Side-chain changes in an antibody against an OTUD6B-like deubiquitinase

The target was an OTUD6B-like deubiquitinase from jawed vertebrates, possibly just one domain of it. Its site was mostly helical, with glutamates, lysines and arginines surrounding a few hydrophobic residues. Nothing was measured at the bench; all structures and outcomes here were computed.

Target sequence: MEGSEDEETEAGGPLQQLVKRQRREKRELQAKIQGMKNAVPKNDKKRRKQLAEEVAKLEAELEQKHKEELKQLKEAMPEQNKVYSLTSA

Starting antibody Fv: VH: EVQLVESGGGLVKPGGSLRLSCAASGFTLRNLLMHWVRQAPGKGLEWVSSIITKLGFTYYADSVKGRFTISRDNSGNSLFLQMNSLRVEDTAVYYCARERRLGPPSPRGELTINWGQGTLVTVSS VL: QSVLTQTPSASGTPGQRVTISCSGSRSNIRANLLYWFQQFPGAAPQLLIYRASKRASGVPARFSGSKSDTSASLAISGLRSEDEAHYYCAAWDVSTGRAVFGGGTKVTVL

Structure prediction before any mutation:
């Protein structure tokens, strides 16, 4: 039942939309990384080491970006039925 | 304001050499994927070479491997293509192109490609 | 010989919808690293669509892109005479780590 990652026409809540985008960004990064790895000759240890270091930085930067985006969304969203209830006095 | 300006094209005999330049402005030539793409008269676009500017890693189409060398000068904000052993089939307009590197380099999340206006290389006896 | 296969031409009258196809493989189309460029005669190519379906800044909404695992499509709805140009698809090929291009499609407005 795994289709391609289709463009969903129905908007989910802000969290669902953010997670969908973050998943897409991870997939795109991995595709670029895999191409870069495949383009470096296996016997070129220097370039493979340099690439591995850059890949680690790219993955860490994306992970940090995604963590910050989730934190900012959580801080912007009111609690459903506590401090931000419309029925509060 | 992002601009890429190619230069160094001209008429050359088969077996000759040319060095193309691409001057970049409106951005720094660091942490980018840069390309040379050519277009023979009346034909489509053909990828020629790429460089990951941070790493200095270079990639070439099979048709030019061993004859062409891509390089960059990050401090001078320029991209180069050294073309040796030129053949008639290398006749084309040569474009440089900027591609933002993969990953989260931009808060807007937009991936873009910018093209220069091209420089004509004619290889003819 | 283009790695990505495009039909060489397409045509329509003003107001019609024209669809351009780009056939490749899972190693180049499946990832969302696919672009469409528009090129007018005598001019450099310009980015039209990135990530297979996102319009570049300033591109009218009548241009749309989509893809499957092995093919991509560019649709032009409400065709106008100013849309007469060559259209190229391009993609990152994961198996080789190279950019690959289609052969181009000339769109003619009748």
């Amino acid at each position: 039942m795994e289709g391609s990652e289709d463009e969903e026409t129905e908007a989910g809540g802000p969290l669902q939309q953010l997670v969908k985008r973050q998943r897409r960004e991870k997939r795109e990064l991995q595709a670029k990384i895999q191409g870069m790895k495949n383009a470096v000759p296996k016997n070129d240890k220097k370039r493979r080491k340099q690439l591995a270091e850059e890949v680690a930085k790219l993955e860490a930067e994306l992970e940090q970006k995604h963590k910050e985006e989730l934190k900012q969304l959580k801080e912007a969203m009111p609690e459903q039925n506590k401090v931000y209830s419309l029925t509060s006095a | 304001e992002v601009q890429l300006v190619e230069s160094g094209g001209g008429l050359v005999k088969p077996g000759g050499s040319l060095r193309l330049s691409c001057a970049a402005s409106g951005f720094t030539l660091r942490n980018l994927l840069m390309h040379w793409v050519r277009q023979a008269p009346g034909k489509g676009l053909e990828w020629v070479s790429s460089i990951i500017t941070k790493l200095g890693f270079t990639y070439y189409a099979d048709s030019v491997k061993g004859r062409f060398t891509i390089s960059r000068d990050n401090s001078g904000n320029s991209l180069f293509l050294q073309m040796n052993s030129l053949r008639v089939e290398d006749t084309a307009v040569y474009y440089c192109a900027r591609e933002r590197r993969l990953g989260p380099p931009s808060p807007r999340g937009e991936l873009t490609i910018n093209w220069g206006q091209g420089t004509l290389v004619t290889v003819s006896s | 010989q283009s790695v990505l296969t495009q039909t060489p031409s397409a045509s329509g009258t003003p107001g019609q919808r024209v669809t351009i196809s780009c056939s490749g493989s899972r190693s180049n189309i499946r990832a969302n690293l696919l672009y469409w460029f528009q090129q007018f005669p005598g001019a450099a190519p310009q980015l039209l669509i990135y990530r297979a379906s996102k319009r570049a800044s300033g591109v009218p909404a009548r241009f749309s892109g989509s893809k499957s695992d092995t093919s991509a499509s560019l649709a032009i709805s409400g065709l106008r005479s100013e849309d007469e140009a060559h259209y190229y698809c391009a993609a990152w090929d994961v198996s080789t780590g190279r950019a690959v291009f289609g052969g181009g499609t000339k769109v003619t407005v009748l």

Numbering runs sequentially along each chain, without an antibody numbering scheme. Antibody residues are marked heavy or light, and all others belong to the target. Each variant was made from, and compared with, the best design so far.

1. Heavy K54Y changed a CDR-H2 lysine that formed a salt bridge with E54 but sat near the like-charged K57. The predicted complex was tighter than with the starting design, and the change was kept. The pose shifted, with the tyrosine lying against K57, heavy I52 reaching E54, heavy L55 reaching E53 and heavy L33 reaching M36. Replacing repulsion with ring packing probably outweighed the lost salt bridge.

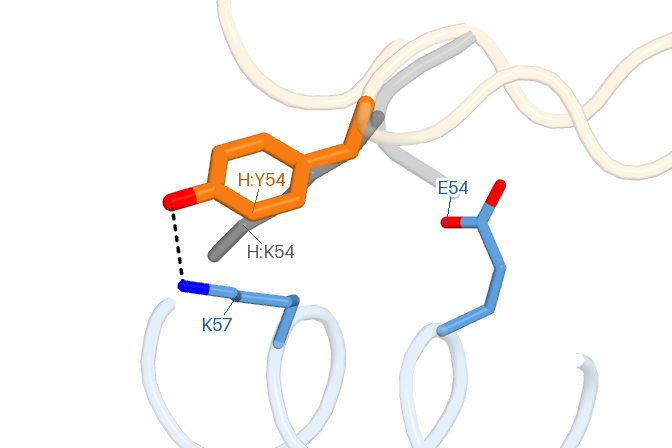
Heavy K54Y near target E54 and K57, with the old binder overlaid on the new pose (old side chain gray, new orange, target blue). In every panel, a dashed line is a polar contact in that particular model; only those that persist from model to model count as bonds in the text.

2. Heavy L32D replaced a CDR-H1 leucine that had no consistent target contact. Following this change, the modelled complex was less stable, so the leucine stayed. The aspartate made no lasting contact either, yet the pose was different. Perhaps the leucine supported the loop's shape, though the contacts did not show why.

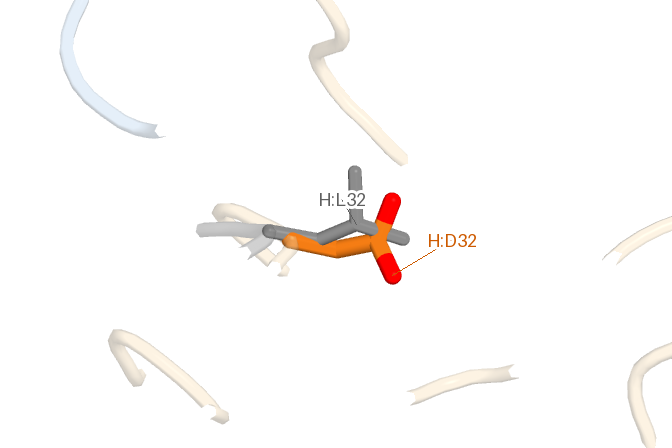
Heavy L32D, with the old binder overlaid on the new pose and no target residue close enough to draw.

3. Heavy F57Y added a hydroxyl to a CDR-H2 ring that touched V40, R47, Q50, L51 and E54, with a backbone hydrogen bond to E54. I'd call it a predicted loser for binding here, and it was dropped. The tyrosine hydrogen-bonded to R47 but gave up V40 and E54, while heavy L33 left M36. The new bond apparently did not repay those losses.

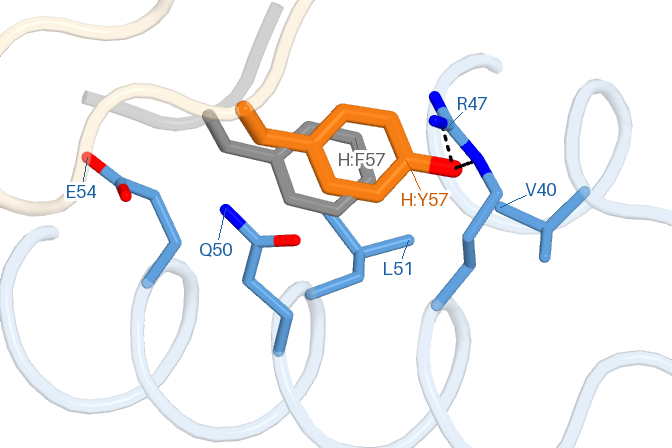
Heavy F57Y among target V40, R47, Q50, L51 and E54.

4. Heavy R108S and light V94S came together. The CDR-H3 arginine had no regular contact, while the CDR-L3 valine touched A31 and Q34 and hydrogen-bonded to N38 through its backbone. This variant's predicted binding was far weaker than that of the best design so far, and both changes were discarded. No reliable pose emerged, and neither change could be singled out as the cause.

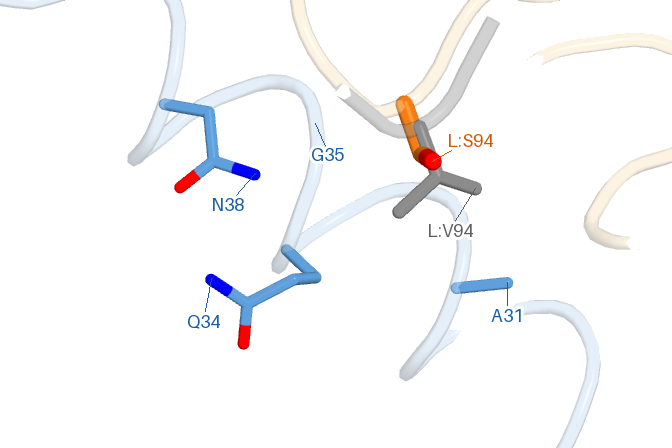
Light V94S with target A31, Q34, G35 and N38, overlaid on the earlier design's pose.

5. Heavy Y54R and heavy E99D altered the tyrosine resting on K57 and the CDR-H3 glutamate salt-bridged to K32. The result was expected to be a far looser binder, and neither was kept. The model could not place it with confidence. Arginine may have restored the repulsion with K57, and the shorter aspartate may have fallen short of K32, but this variant could not separate the two.

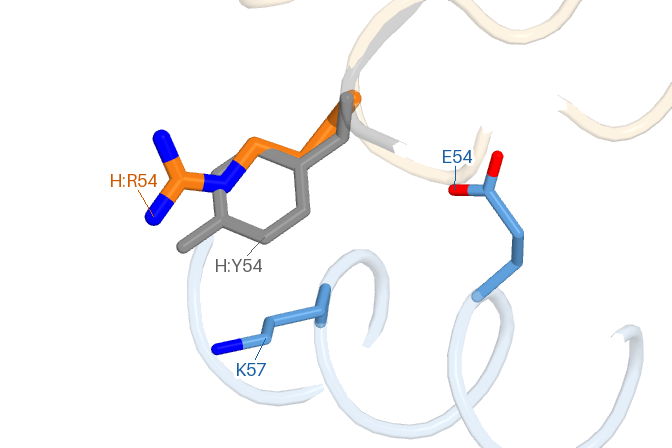
Heavy Y54R with target E54 and K57, overlaid on the earlier design's pose.

6. Heavy R100Y and heavy R101L replaced neighbouring CDR-H3 arginines. The first had no stable contact, and the second touched K65 and formed a salt bridge with E61. The predicted effect was stronger binding, so both were carried forward. Heavy Y100 only grazed K32, heavy L101 settled against K32 and L58, and heavy L102 gained E61, L62 and a backbone hydrogen bond to K65. Some contacts with M36 and A31 were lost. Hydrophobic packing and less positive charge near the lysines plausibly helped, though the credit belonged to the pair.

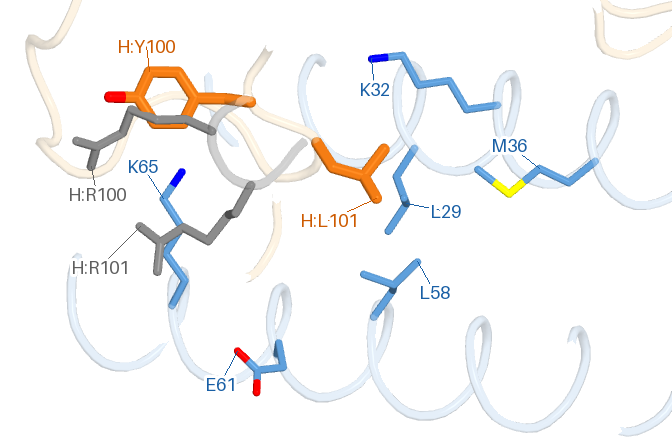
Heavy R100Y and R101L with target L29, K32, M36, L58, E61 and K65.

7. Heavy N31D put a charge on a CDR-H1 asparagine that hydrogen-bonded to E61. The computed complex was looser than with the best design so far, so the asparagine remained. The aspartate held no contact, the pose shifted, and heavy E99 lost its salt bridge to K32. Swapping a hydrogen-bond donor for an acid probably made E61 a repulsive neighbour.

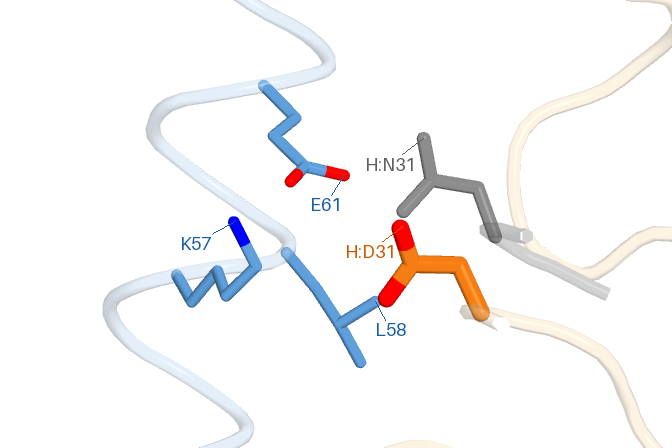
Heavy N31D near target K57, L58 and E61.

8. Light V94F enlarged the valine that touched A31 and made a backbone hydrogen bond to N38. Afterwards the modelled complex was about equally stable, and valine was retained. Phenylalanine kept the N38 bond but lost A31, while heavy Y59 gained a hydrogen bond to the M36 backbone. The extra bulk seemed to find nothing useful to cover.

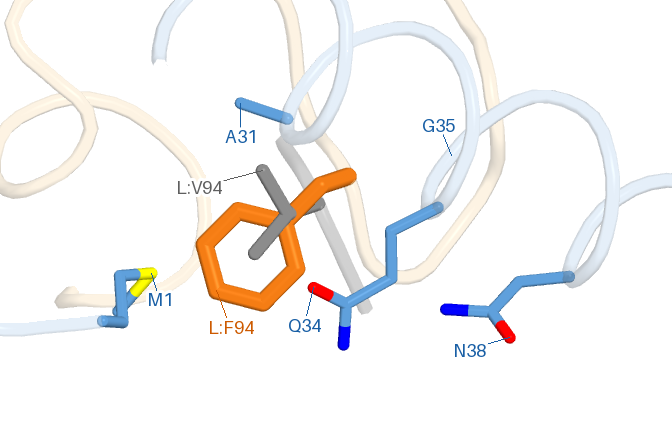
Light V94F near target A31, Q34, G35 and N38.

9. Light S53T added a methyl to a CDR-L2 serine with no persistent target contact. I'd call it neutral for predicted binding, and it was not adopted. Threonine also stayed clear of the target, which likely explained the indifference.

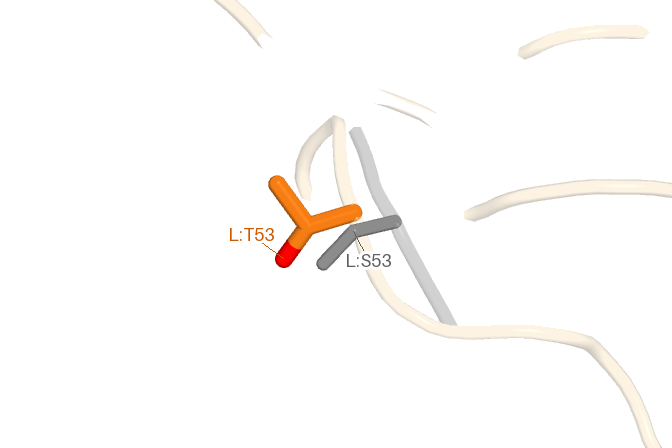
Light S53T, with no target residue close enough to draw.

10. Light K54S shortened a CDR-L2 lysine that had no dependable contact at this stage. The variant's computed binding was on par with that of the best design so far, so the lysine stayed. Serine made no contact of its own, although light W92 picked up G35. The charge here apparently mattered little.

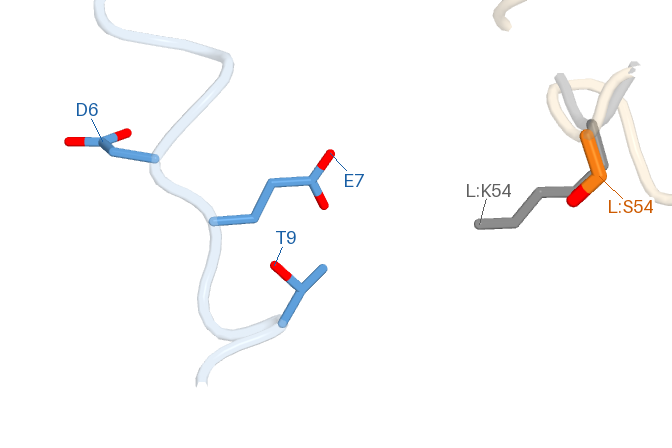
Light K54S near target D6, E7 and T9.

11. Heavy Y100W enlarged the tyrosine that just brushed K32. The result was predicted to be a far looser binder and was rejected. No trustworthy pose was found. So faint a contact could hardly explain that, and my guess is that the larger ring disturbed CDR-H3 itself.

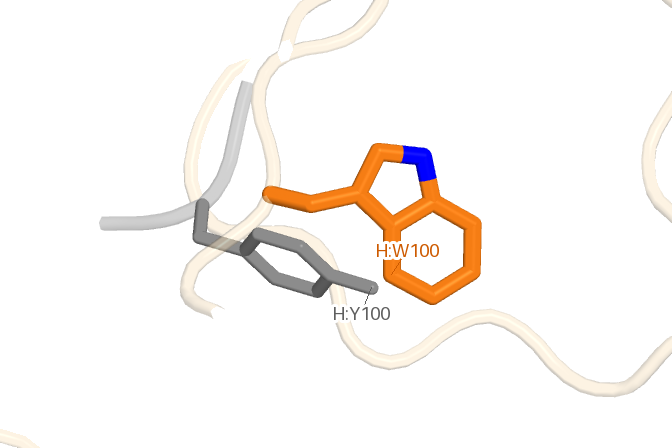
Heavy Y100W overlaid on the earlier design's pose, with no target residue close enough to draw.

12. Heavy E99M removed the charge from the glutamate paired with K32. The expected effect was far weaker binding, so the glutamate was preserved. Methionine found no lasting partner, and the antibody took a different pose. Since a neutral side chain of similar length could not substitute, the salt bridge probably anchored the interface.

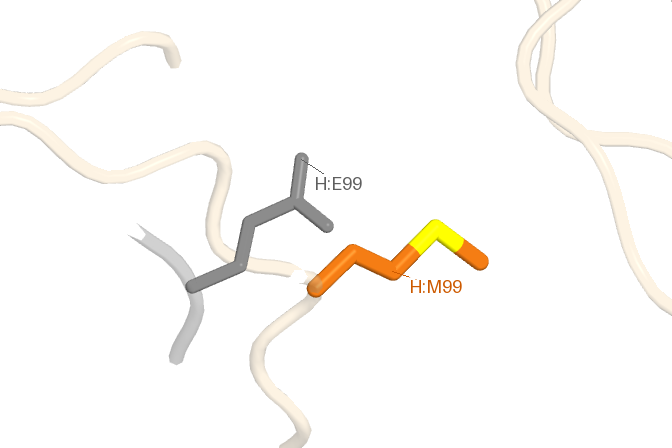
Heavy E99M, with the old binder overlaid on the new pose and no target residue close enough to draw.

13. Heavy P107R replaced a CDR-H3 proline that lightly touched R21 and E69. The predicted complex was much the same as with the best design so far, and proline stayed. Arginine lay against E69 and made a backbone hydrogen bond to R21, but formed no salt bridge. These contacts were probably too peripheral to add much.

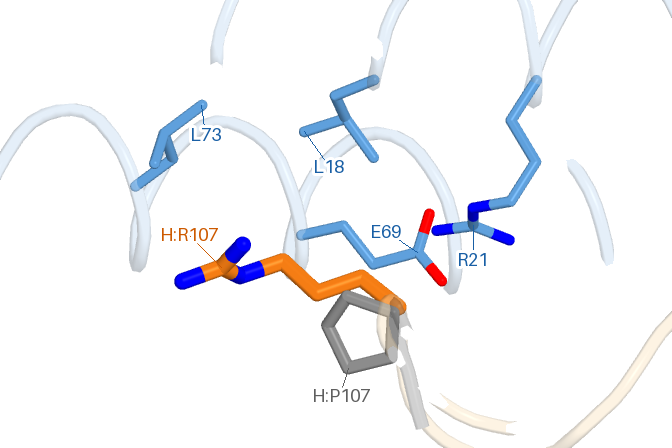
Heavy P107R near target L18, R21, E69 and L73.

14. Heavy F57Y was tried again, now alongside heavy Y100 and L101. The phenylalanine still touched V40, R47, Q50, L51 and E54, with its backbone bond to E54. Following the change, the modelled complex was more stable, and the tyrosine was kept. It again hydrogen-bonded to R47 and lost V40, but this time held on to E54 and reached M36, as did light W92. The altered CDR-H3 may have seated the antibody so that the hydroxyl fitted at little cost.

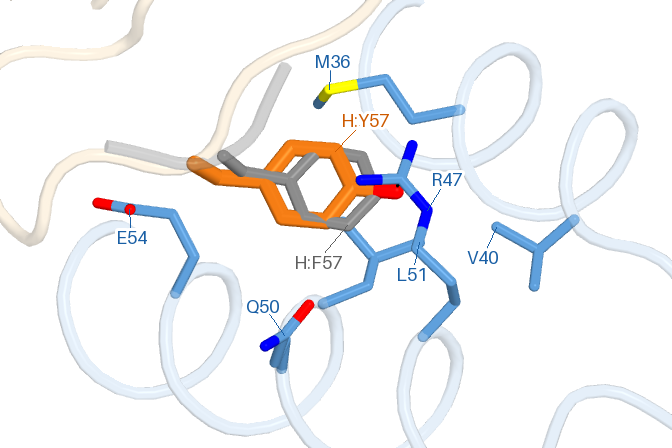
Heavy F57Y among target M36, V40, R47, Q50, L51 and E54.

15. Heavy Y54R, this time alone, replaced a ring that now lay across K57, L58 and E61. I'd call it a loser for predicted binding, so tyrosine remained. Arginine formed a salt bridge with E61 but came close to K57 and lost L58, while heavy Y57 left M36. As with the original lysine, a salt bridge apparently could not make up for repulsion and poorer packing.

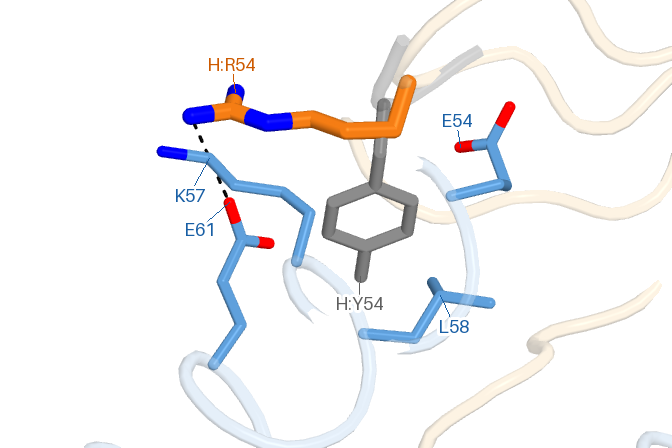
Heavy Y54R near target E54, K57, L58 and E61.

16. Light S95N enlarged a CDR-L3 serine that skimmed N38. This variant's predicted binding was weaker than that of the best design so far, and it was set aside. Asparagine only grazed G35 and N38, while heavy L55 lost K57 and heavy Y57 lost M36. The larger side chain may have nudged CDR-H2 out of place indirectly.

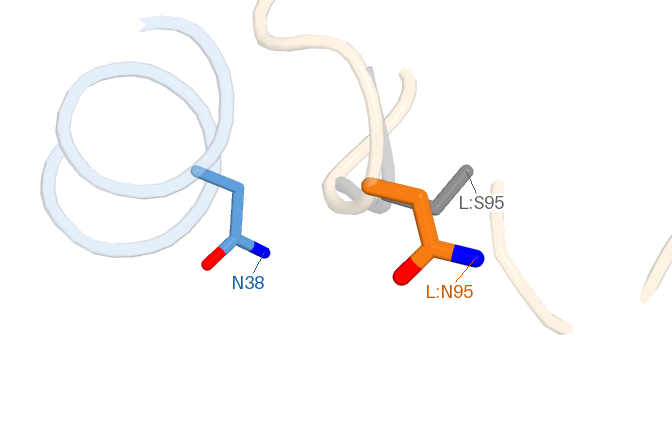
Light S95N beside target N38.

The best design overall was variant 14, carrying heavy K54Y, F57Y, R100Y and R101L. It was predicted to bind far better than the start, with a confidently modelled interface.

Final sequence: VH: EVQLVESGGGLVKPGGSLRLSCAASGFTLRNLLMHWVRQAPGKGLEWVSSIITYLGYTYYADSVKGRFTISRDNSGNSLFLQMNSLRVEDTAVYYCAREYLLGPPSPRGELTINWGQGTLVTVSS VL: QSVLTQTPSASGTPGQRVTISCSGSRSNIRANLLYWFQQFPGAAPQLLIYRASKRASGVPARFSGSKSDTSASLAISGLRSEDEAHYYCAAWDVSTGRAVFGGGTKVTVL

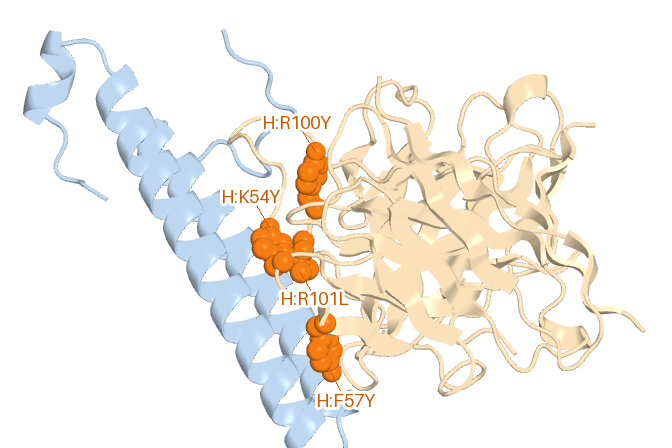
The whole final complex, with the target pale blue, the binder pale orange and side chains differing from the start shown as orange spheres.

For this target, the predictions favored uncharged packing around one well-placed acid, heavy E99, facing K32. Heavy 54 did best as an aromatic over K57, L58 and E61. Heavy Y100 and L101 beat the arginine pair, with heavy L101 and L102 covering L29, L58 and L62. Tyrosine at heavy 57, bonded to R47, was favored only once that CDR-H3 pair was present. Heavy I52, Y59 and light W92 covered M36, and light L33 lay against E28 and K32, though none of these was varied.

The predictions disfavored a positive charge at heavy 54 beside K57, an acid at heavy 31 or 32, and loss of the heavy 99 charge. They also went against tryptophan at heavy 100 and asparagine at light 95. The single changes at light 53, 54 and 94 and heavy 107 made little predicted difference.